# Substitutions in a minibinder against transcription factor Pcc1

The starting design was a 94-residue helical minibinder that lay with its second helix against a helical face of its target, transcription factor Pcc1 from Methanomicrobiales. All structures and binding outcomes described here were predicted computationally, and none was measured.

Target: MSSPLRMPYEAVFEFKTPMAVRIFESVVPESEDMGRSFASVKLEGENRISLFVQAEDVSALRAALNTWLRLINIADEMQEVVNP

Starting design: SQKEILAEIIEGLRKIAAELRKQARKVKDPDDFEELAMKLRIFANTAAVLIRRALEAGVEVTEEEMKFLEKIIKMADEWEKEVKKRAAEKAAQQ

This is the structural model for those sequences.
């Protein structure tokens, strides 16, 4: 569903991984309104994460995506550390 | 046992936290420091989830393990403040 009134720029990314539950748990506390952008993550089943981002403009969208993709990557790398 | 598994994982997390601190002391570039701060934040979130799950499962969490969690949360907060400080200093020099 699009909501163009305030934040007309949107993106959705899907991450398929056996670590989805653990990655989701690590990044979900960072979900919040970031002023010019909004981001949320959803766990879809045991092996899929959806990242939804909306923003006021393309610059804000790009910044939010870069932040969230890095957070997800860090959380994924962390799973190797916590599985000794 | 579940208690032994928790202790082993926490010990691994202590080693990683120490490594992040060591890297943070060497880093000069504000963007590289921000990357370390993001890692520490995710690290703190992960530790919090592990401890919450242990408590929900009835596994004893020691005072030392709780203090470790408190310490890394505090460090993450402090590093995020430092990120903002370094970004402001860089902007002022440009």
């Amino acid at each position: 569903m699009s909501s163009p009134l305030r934040m007309p720029y949107e993106a959705v990314f899907e991450f398929k991984t056996p670590m989805a539950v653990r990655i989701f748990e690590s990044v979900v506390p960072e979900s919040e309104d970031m002023g010019r952008s909004f981001a949320s993550v959803k766990l879809e089943g045991e092996n899929r994460i959806s990242l939804f981002v909306q923003a006021e403009d393309v610059s804000a969208l790009r910044a939010a995506l870069n932040t969230w993709l890095r957070l997800i990557n860090i959380a994924d790398e962390m799973q190797e550390v916590v599985n000794p | 046992s579940q208690k032994e598994i928790l202790a082993e994982i926490i010990e691994g997390l202590r080693k990683i936290a120490a490594e992040l601190r060591k890297q943070a002391r060497k880093v000069k570039d504000p963007d590289d420091f921000e990357e370390l701060a993001m890692k520490l934040r995710i690290f703190a979130n992960t530790a919090a989830v592990l401890i919450r799950r242990a408590l929900e499962a009835g596994v004893e969490v020691t005072e030392e393990e709780m203090k470790f969690l408190e310490k890394i949360i505090k460090m993450a907060d402090e590093w995020e403040k430092e990120v903002k400080k370094r970004a402001a200093e860089k902007a002022a020099q440009q």

Binder M38, K39, I42 and F43 covered a hydrophobic patch formed by target L71, I74, A75 and M78. Alongside, binder R41, N45 and T46 met the more polar surface around target S26 and E30. Salt bridges flanked these contacts, and binder I16 reached target V81 from helix 1. Each variant was made from the best binder so far, the incumbent, and compared with it.

## R41Y

Binder R41, in helix 2, rested against target E30. With tyrosine there, the predicted grip on the target was far looser. The variant could not be placed reliably, possibly because a rigid, neutral ring suited the acidic neighbor less than a flexible, positive side chain.

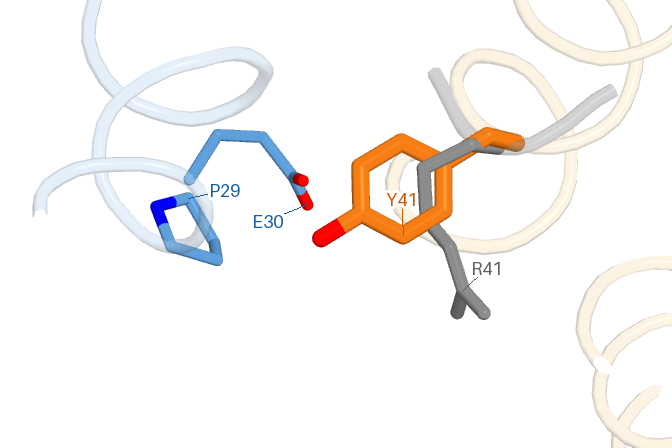
R41Y overlaid on the earlier pose, with the old side chain gray, the new one orange and target P29 and E30 blue. The close-ups each come from a single predicted structure, whose polar contacts are dashed; only those that persist from model to model count as bonds in the text.

## E35Y

Binder E35, early in helix 2, formed a salt bridge with target R70. Modeling suggested that the binder gained affinity upon E35Y, and this variant became the incumbent. Y35 lay against target R70 and I74, so extending the hydrophobic contact was probably worth more than the charge pair.

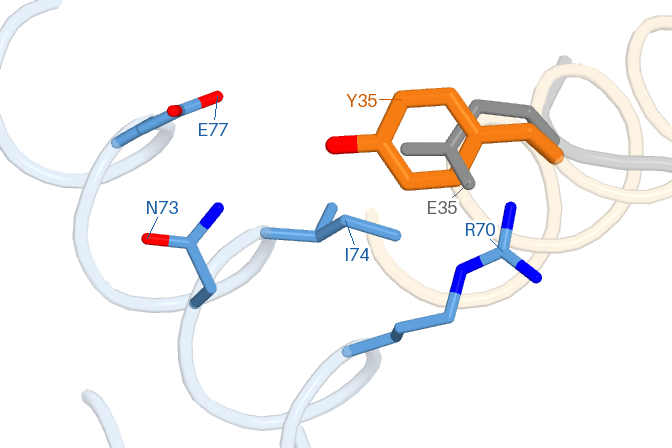
E35Y beside target R70, N73, I74 and E77.

## R41L+F43L

Binder R41 touched target E30, and F43 touched target M78. Versus the incumbent, the double leucine variant was predicted to be much the weaker binder. No dependable pose emerged. Losing the positive charge near target E30 may have contributed, although the two effects were not separated.

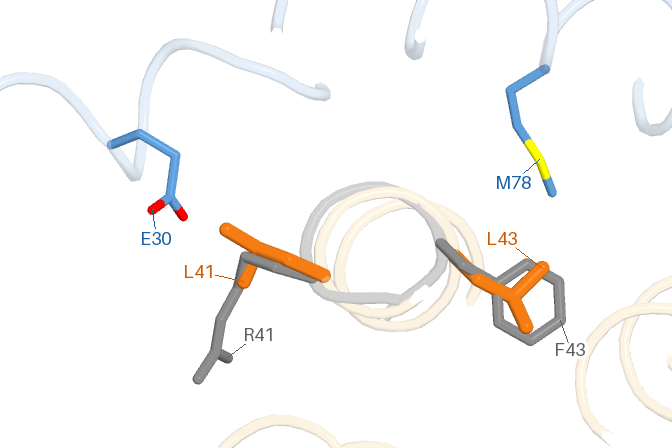
R41L+F43L overlaid on the earlier pose, with target E30 and M78.

## Y35D+K39V

Binder Y35 and K39 both leaned on target I74, and Y35 also met target R70. Computed affinity worsened sharply with this pair, and the binding mode became uncertain. Two shorter side chains may have left target I74 uncovered, and neither aspartate nor valine favors a helix.

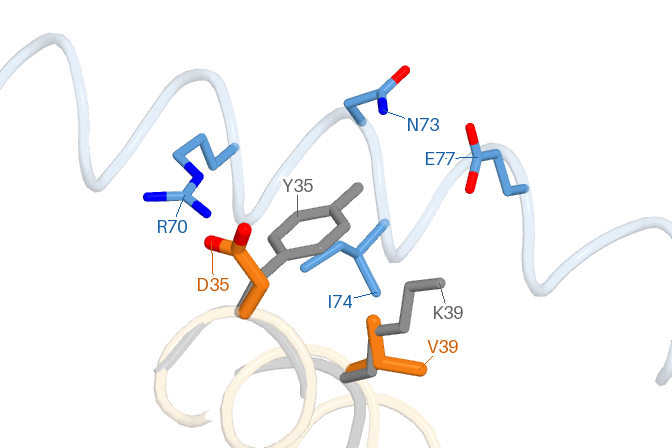
Y35D+K39V overlaid on the earlier pose, near target R70 and I74.

## I42L

Binder I42 sat mid-interface among target S26, V27, L71, I74 and A75. The prediction for leucine pointed to a large loss in affinity, with no convincing complex. Because the two residues share size and hydrophobicity, the site probably depended on the branching of isoleucine.

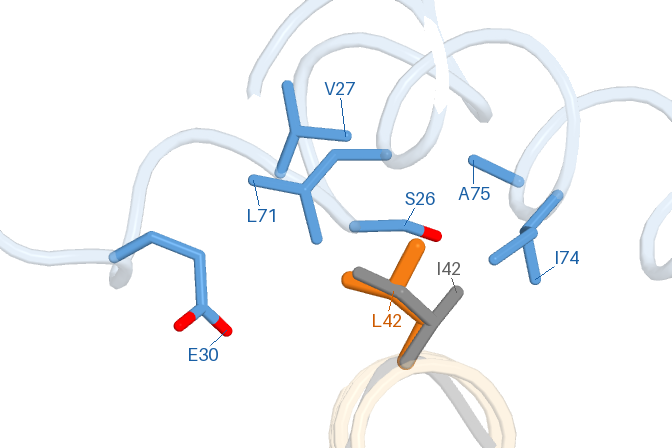
I42L among target S26, V27, L71, I74 and A75.

## I42M+N45Y

This variant changed the central binder I42 together with N45, which touched target P29 and hydrogen-bonded to target E30 and the S26 backbone. Its modeled grip was far looser, and its position was unresolved. Tyrosine probably could not reproduce the short amide's bonds, and methionine may have fitted poorly too.

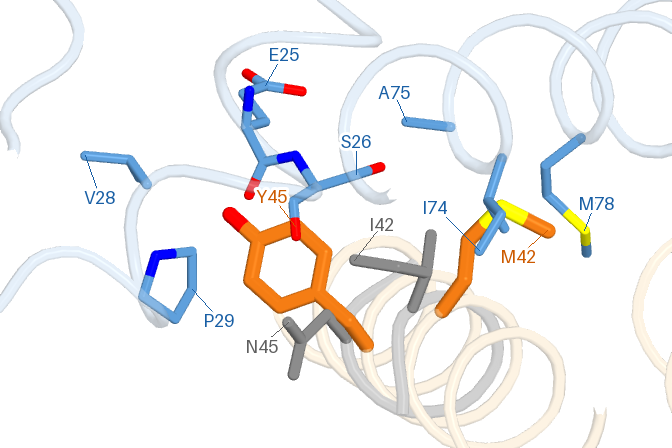
I42M+N45Y overlaid on the earlier pose, near target S26, P29, I74 and A75.

## F43A+R53E

Binder F43 lay on target M78, while R53 paired with target E25 but sat near the like-charged target R22. Modeling suggested a gain in affinity, and both substitutions joined E35Y in the incumbent.

E53 now formed a salt bridge with target R22, at the price of proximity to target E25. A43 still touched target M78, which binder I42 now reached as well, although T46 lost its hydrogen bond to target S26. Either closer seating over the methionine or a better charge partner could have explained the gain.

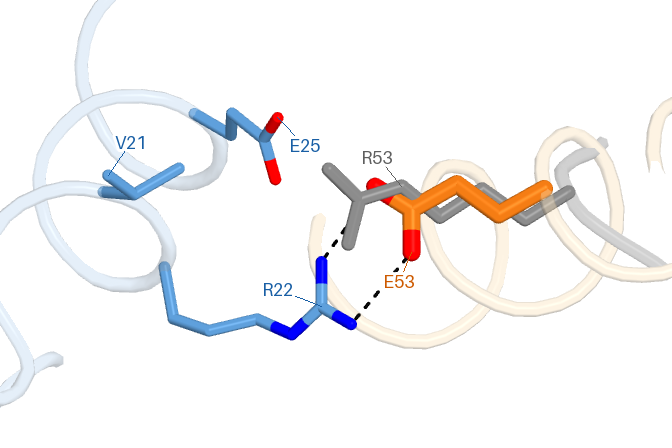
R53E beside target V21, R22 and E25.

## M38Y+V49D

Binder M38 contacted target R70 and L71, and V49 contacted target E25. Against the incumbent, this variant was expected to bind far more weakly. It had no reliable pose. The ring may have crowded the space that methionine filled, or aspartate may have repelled target E25.

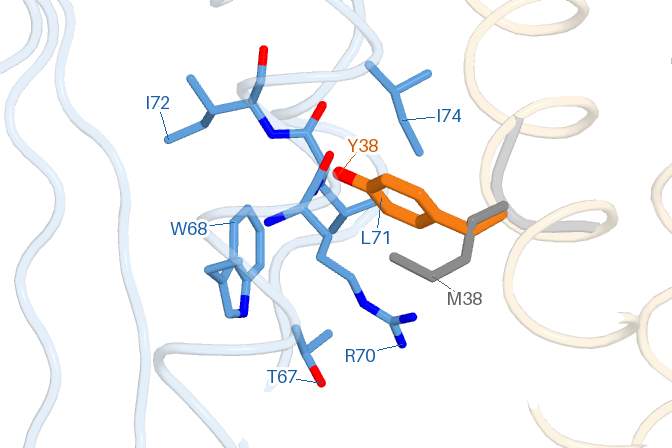
M38Y overlaid on the earlier pose, near target T67, R70, L71 and I74.

## R41L+N45S

Binder R41 and N45 both engaged target E30, and N45 also bonded to the backbone of target S26. Predicted affinity fell steeply, leaving no clear placement. Leucine cannot offer a side-chain hydrogen bond, and serine was probably too short to bridge both partners.

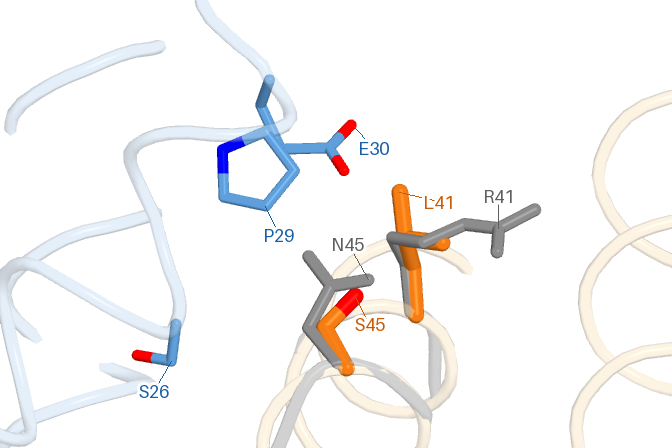
R41L+N45S overlaid on the earlier pose, with target S26, P29 and E30.

## L13E

Binder L13 reached from helix 1 to target M78. The calculation indicated a large loss in affinity for glutamate and gave no trustworthy pose. A charge in this nonpolar setting probably disturbed the interface or the binder's own helix packing.

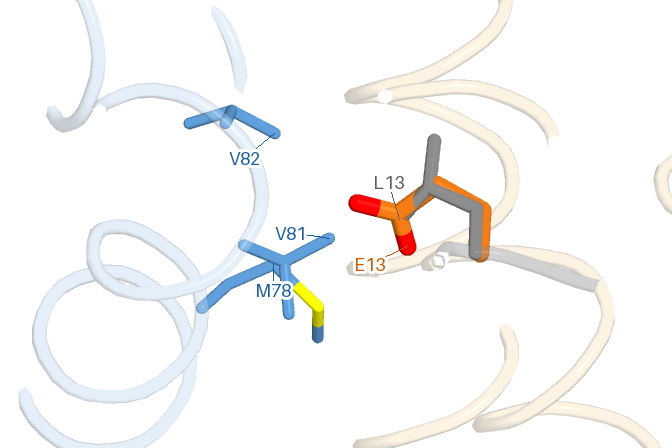
L13E overlaid on the earlier pose, with target M78, V81 and V82.

## R41Q

Glutamine replaced binder R41 next to target E30. The predicted grip was much looser than before. Q41 still touched that glutamate, and binder E80 no longer lay near it, so the contacts alone did not explain the loss. The missing positive charge was a plausible cause.

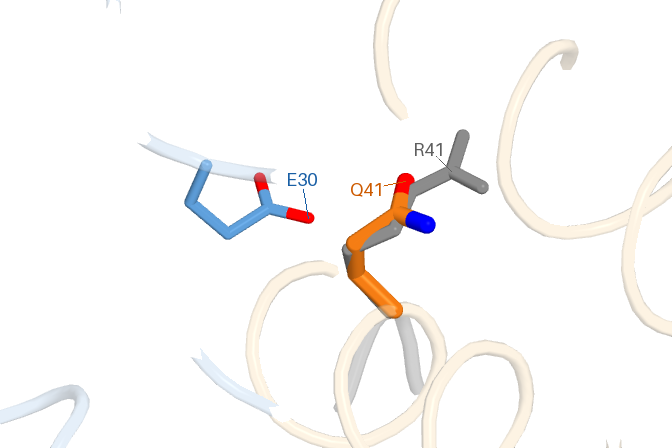
R41Q beside target E30.

## R41Y+N45S

Binder R41 met target E30, while N45 spanned target S26, P29 and E30. Modeling suggested that the binder lost much of its affinity upon this pair, with no settled pose. R41Y had already fared badly alone in the starting design, and a smaller neighbor did not rescue it.

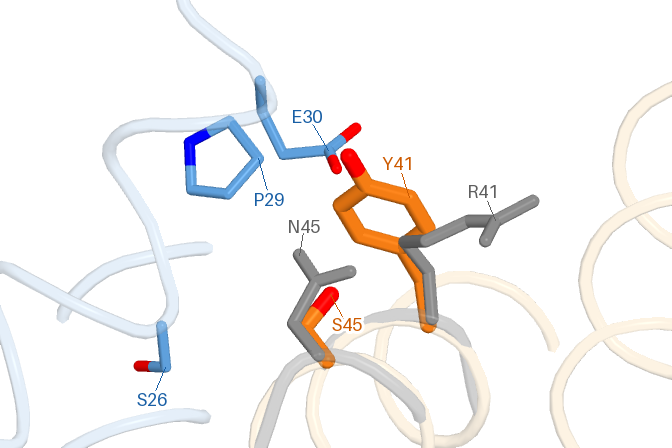
R41Y+N45S overlaid on the earlier pose, with target S26, P29 and E30.

## I42L in the F43A+R53E background

Binder I42 now touched target M78 as well as S26, L71, I74 and A75. The leucine variant was again predicted to be by far the weaker binder and could not be positioned with confidence. The apparent shape requirement thus persisted beside the smaller A43.

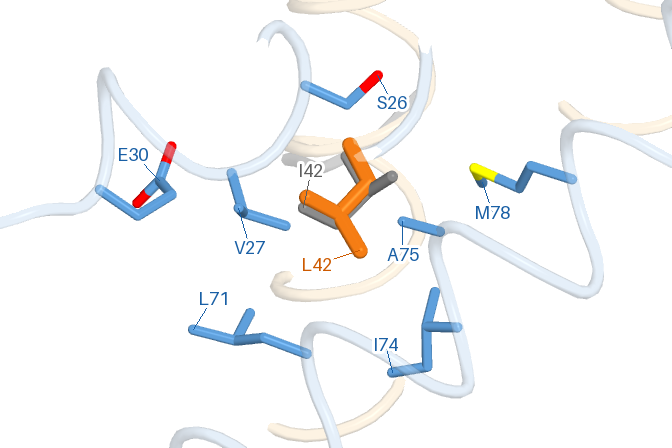
I42L among target S26, L71, I74, A75 and M78.

## I9Q+M75L

Binder I9, in helix 1, touched target V82, whereas binder M75, in helix 3, had no consistent target contact. Computed affinity improved, and both substitutions were carried forward.

Q9 kept the contact with target V82 and added a hydrogen bond to its backbone. Binder L50 gained contact with target R22, while I42 lost contact with target S26. The new bond was a likely contributor, but an indirect effect of L75 could not be excluded.

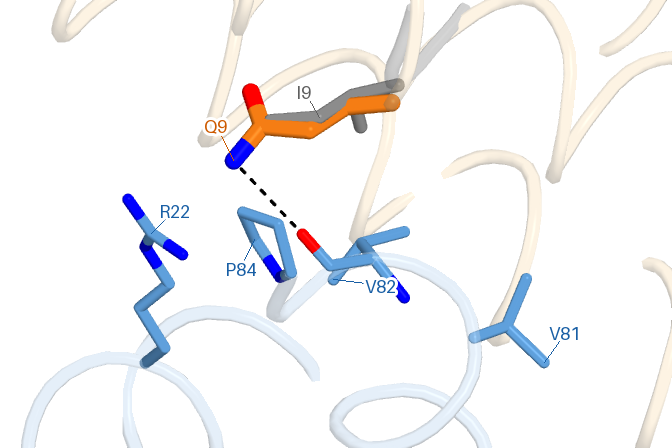
I9Q near target R22, V81, V82 and P84.

## K84E

Binder K84, in helix 3, made no lasting contact with the target. The prediction for its charge reversal was probably no real difference, and the incumbent was retained. E84 likewise lay away from the interface, which presumably explained the tolerance.

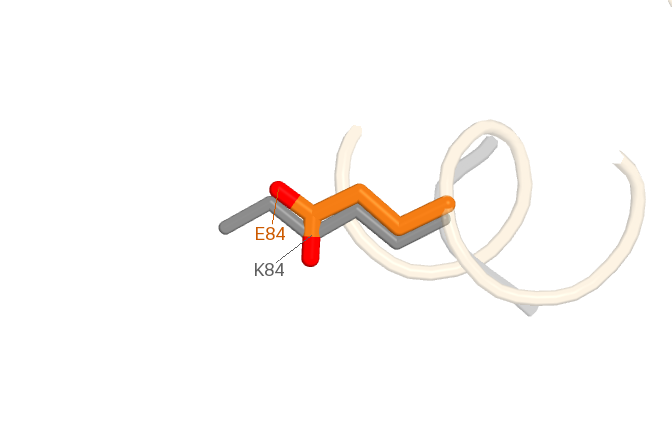
K84E, with no target residue close enough to be drawn.

## R41N+T46S

Binder R41 lay against target E30, and T46 against target M78 and V82. The variant's modeled grip was far looser. N41 only grazed target E30, and S46 only brushed target S26 and M78. Binder L50 also left target R22. New contacts at binder I42 and N45 apparently did not make up for the shortened side chains.

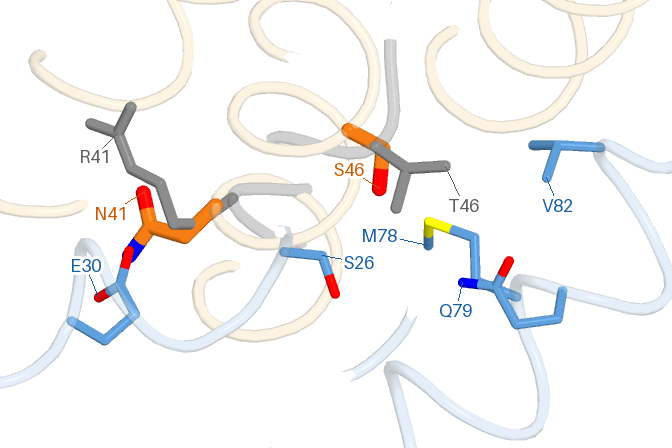
R41N+T46S near target S26, E30, M78 and V82.

## N45Q+L50W

Binder N45 hydrogen-bonded to target S26 and E30, and L50 touched target R22 and V82. Modeling suggested a large loss of affinity. Q45 kept the bonds and W50 added one to target Q79, but binder Q9 lost its backbone bond and L13 lost contact with target M78 and V82. The added bulk may have pried helix 1 away.

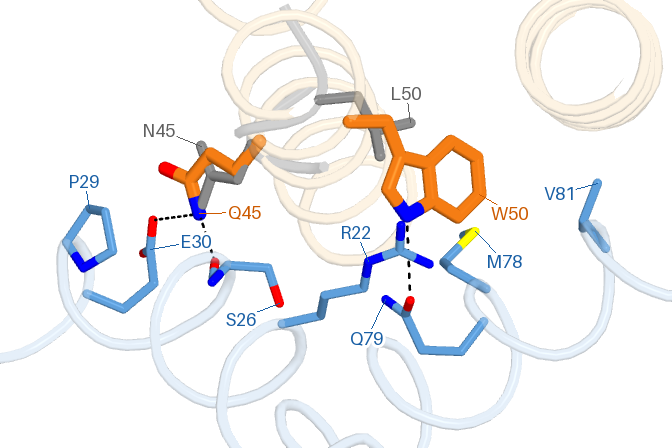
N45Q+L50W near target R22, S26, E30 and Q79.

## R41E+N45Y

Binder R41 and N45 shared target E30, and N45 also held the target S26 backbone. Versus the incumbent, this variant was predicted to bind much more weakly, with no credible pose. Repulsion between glutamates and the loss of asparagine's bonds were both likely causes.

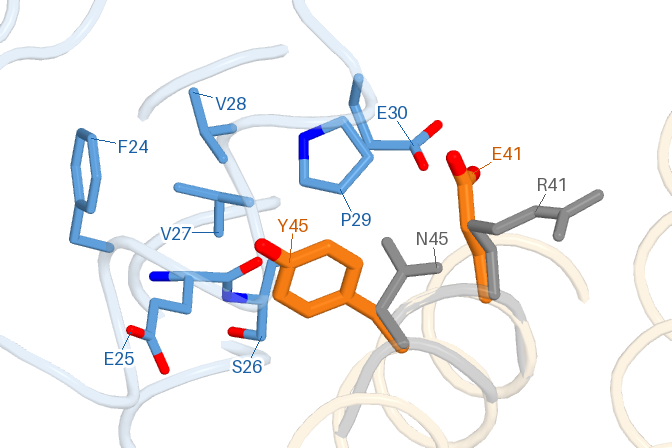
R41E+N45Y overlaid on the earlier pose, near target E25, S26, P29 and E30.

## E35Y+F43A+R53E+I9Q+M75L

The best design carried these five substitutions. Its interface was modeled with confidence, and its predicted binding was far better than that of the starting design.

Final design: SQKEILAEQIEGLRKIAAELRKQARKVKDPDDFEYLAMKLRIAANTAAVLIREALEAGVEVTEEEMKFLEKIIKLADEWEKEVKKRAAEKAAQQ

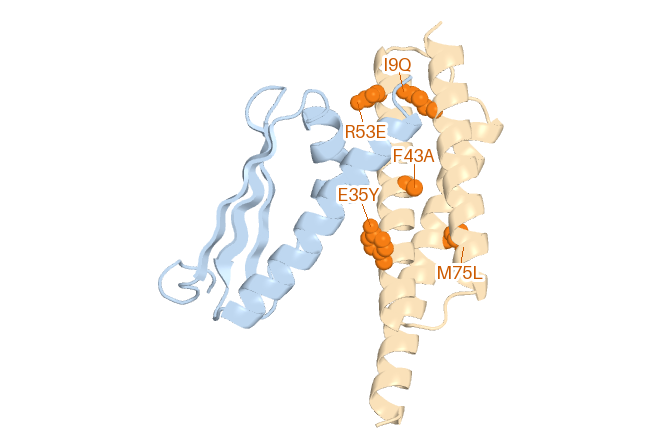
The final complex, with the target pale blue, the binder pale orange and side chains that differ from the start as orange spheres.

The predictions favored a closely fitted nonpolar center over target L71, I74, A75 and M78, with isoleucine at binder position 42, leucine at 13 and tyrosine at 35 on the rim. Binder M38, K39 and T46 completed this surface, although none was varied alone. Facing target E30 and S26, they favored a long, positive arginine at 41 and a compact asparagine at 45. Every variant that altered either fared far worse, though N45 was only changed in pairs.

Around that center, the predictions favored a small residue at 43 together with glutamate at 53 facing target R22, and a hydrogen-bonding glutamine at 9 together with leucine at 75. They argued against removing the charge at 41, reshaping 42, placing an acid at 13, or enlarging 45 and 50 together.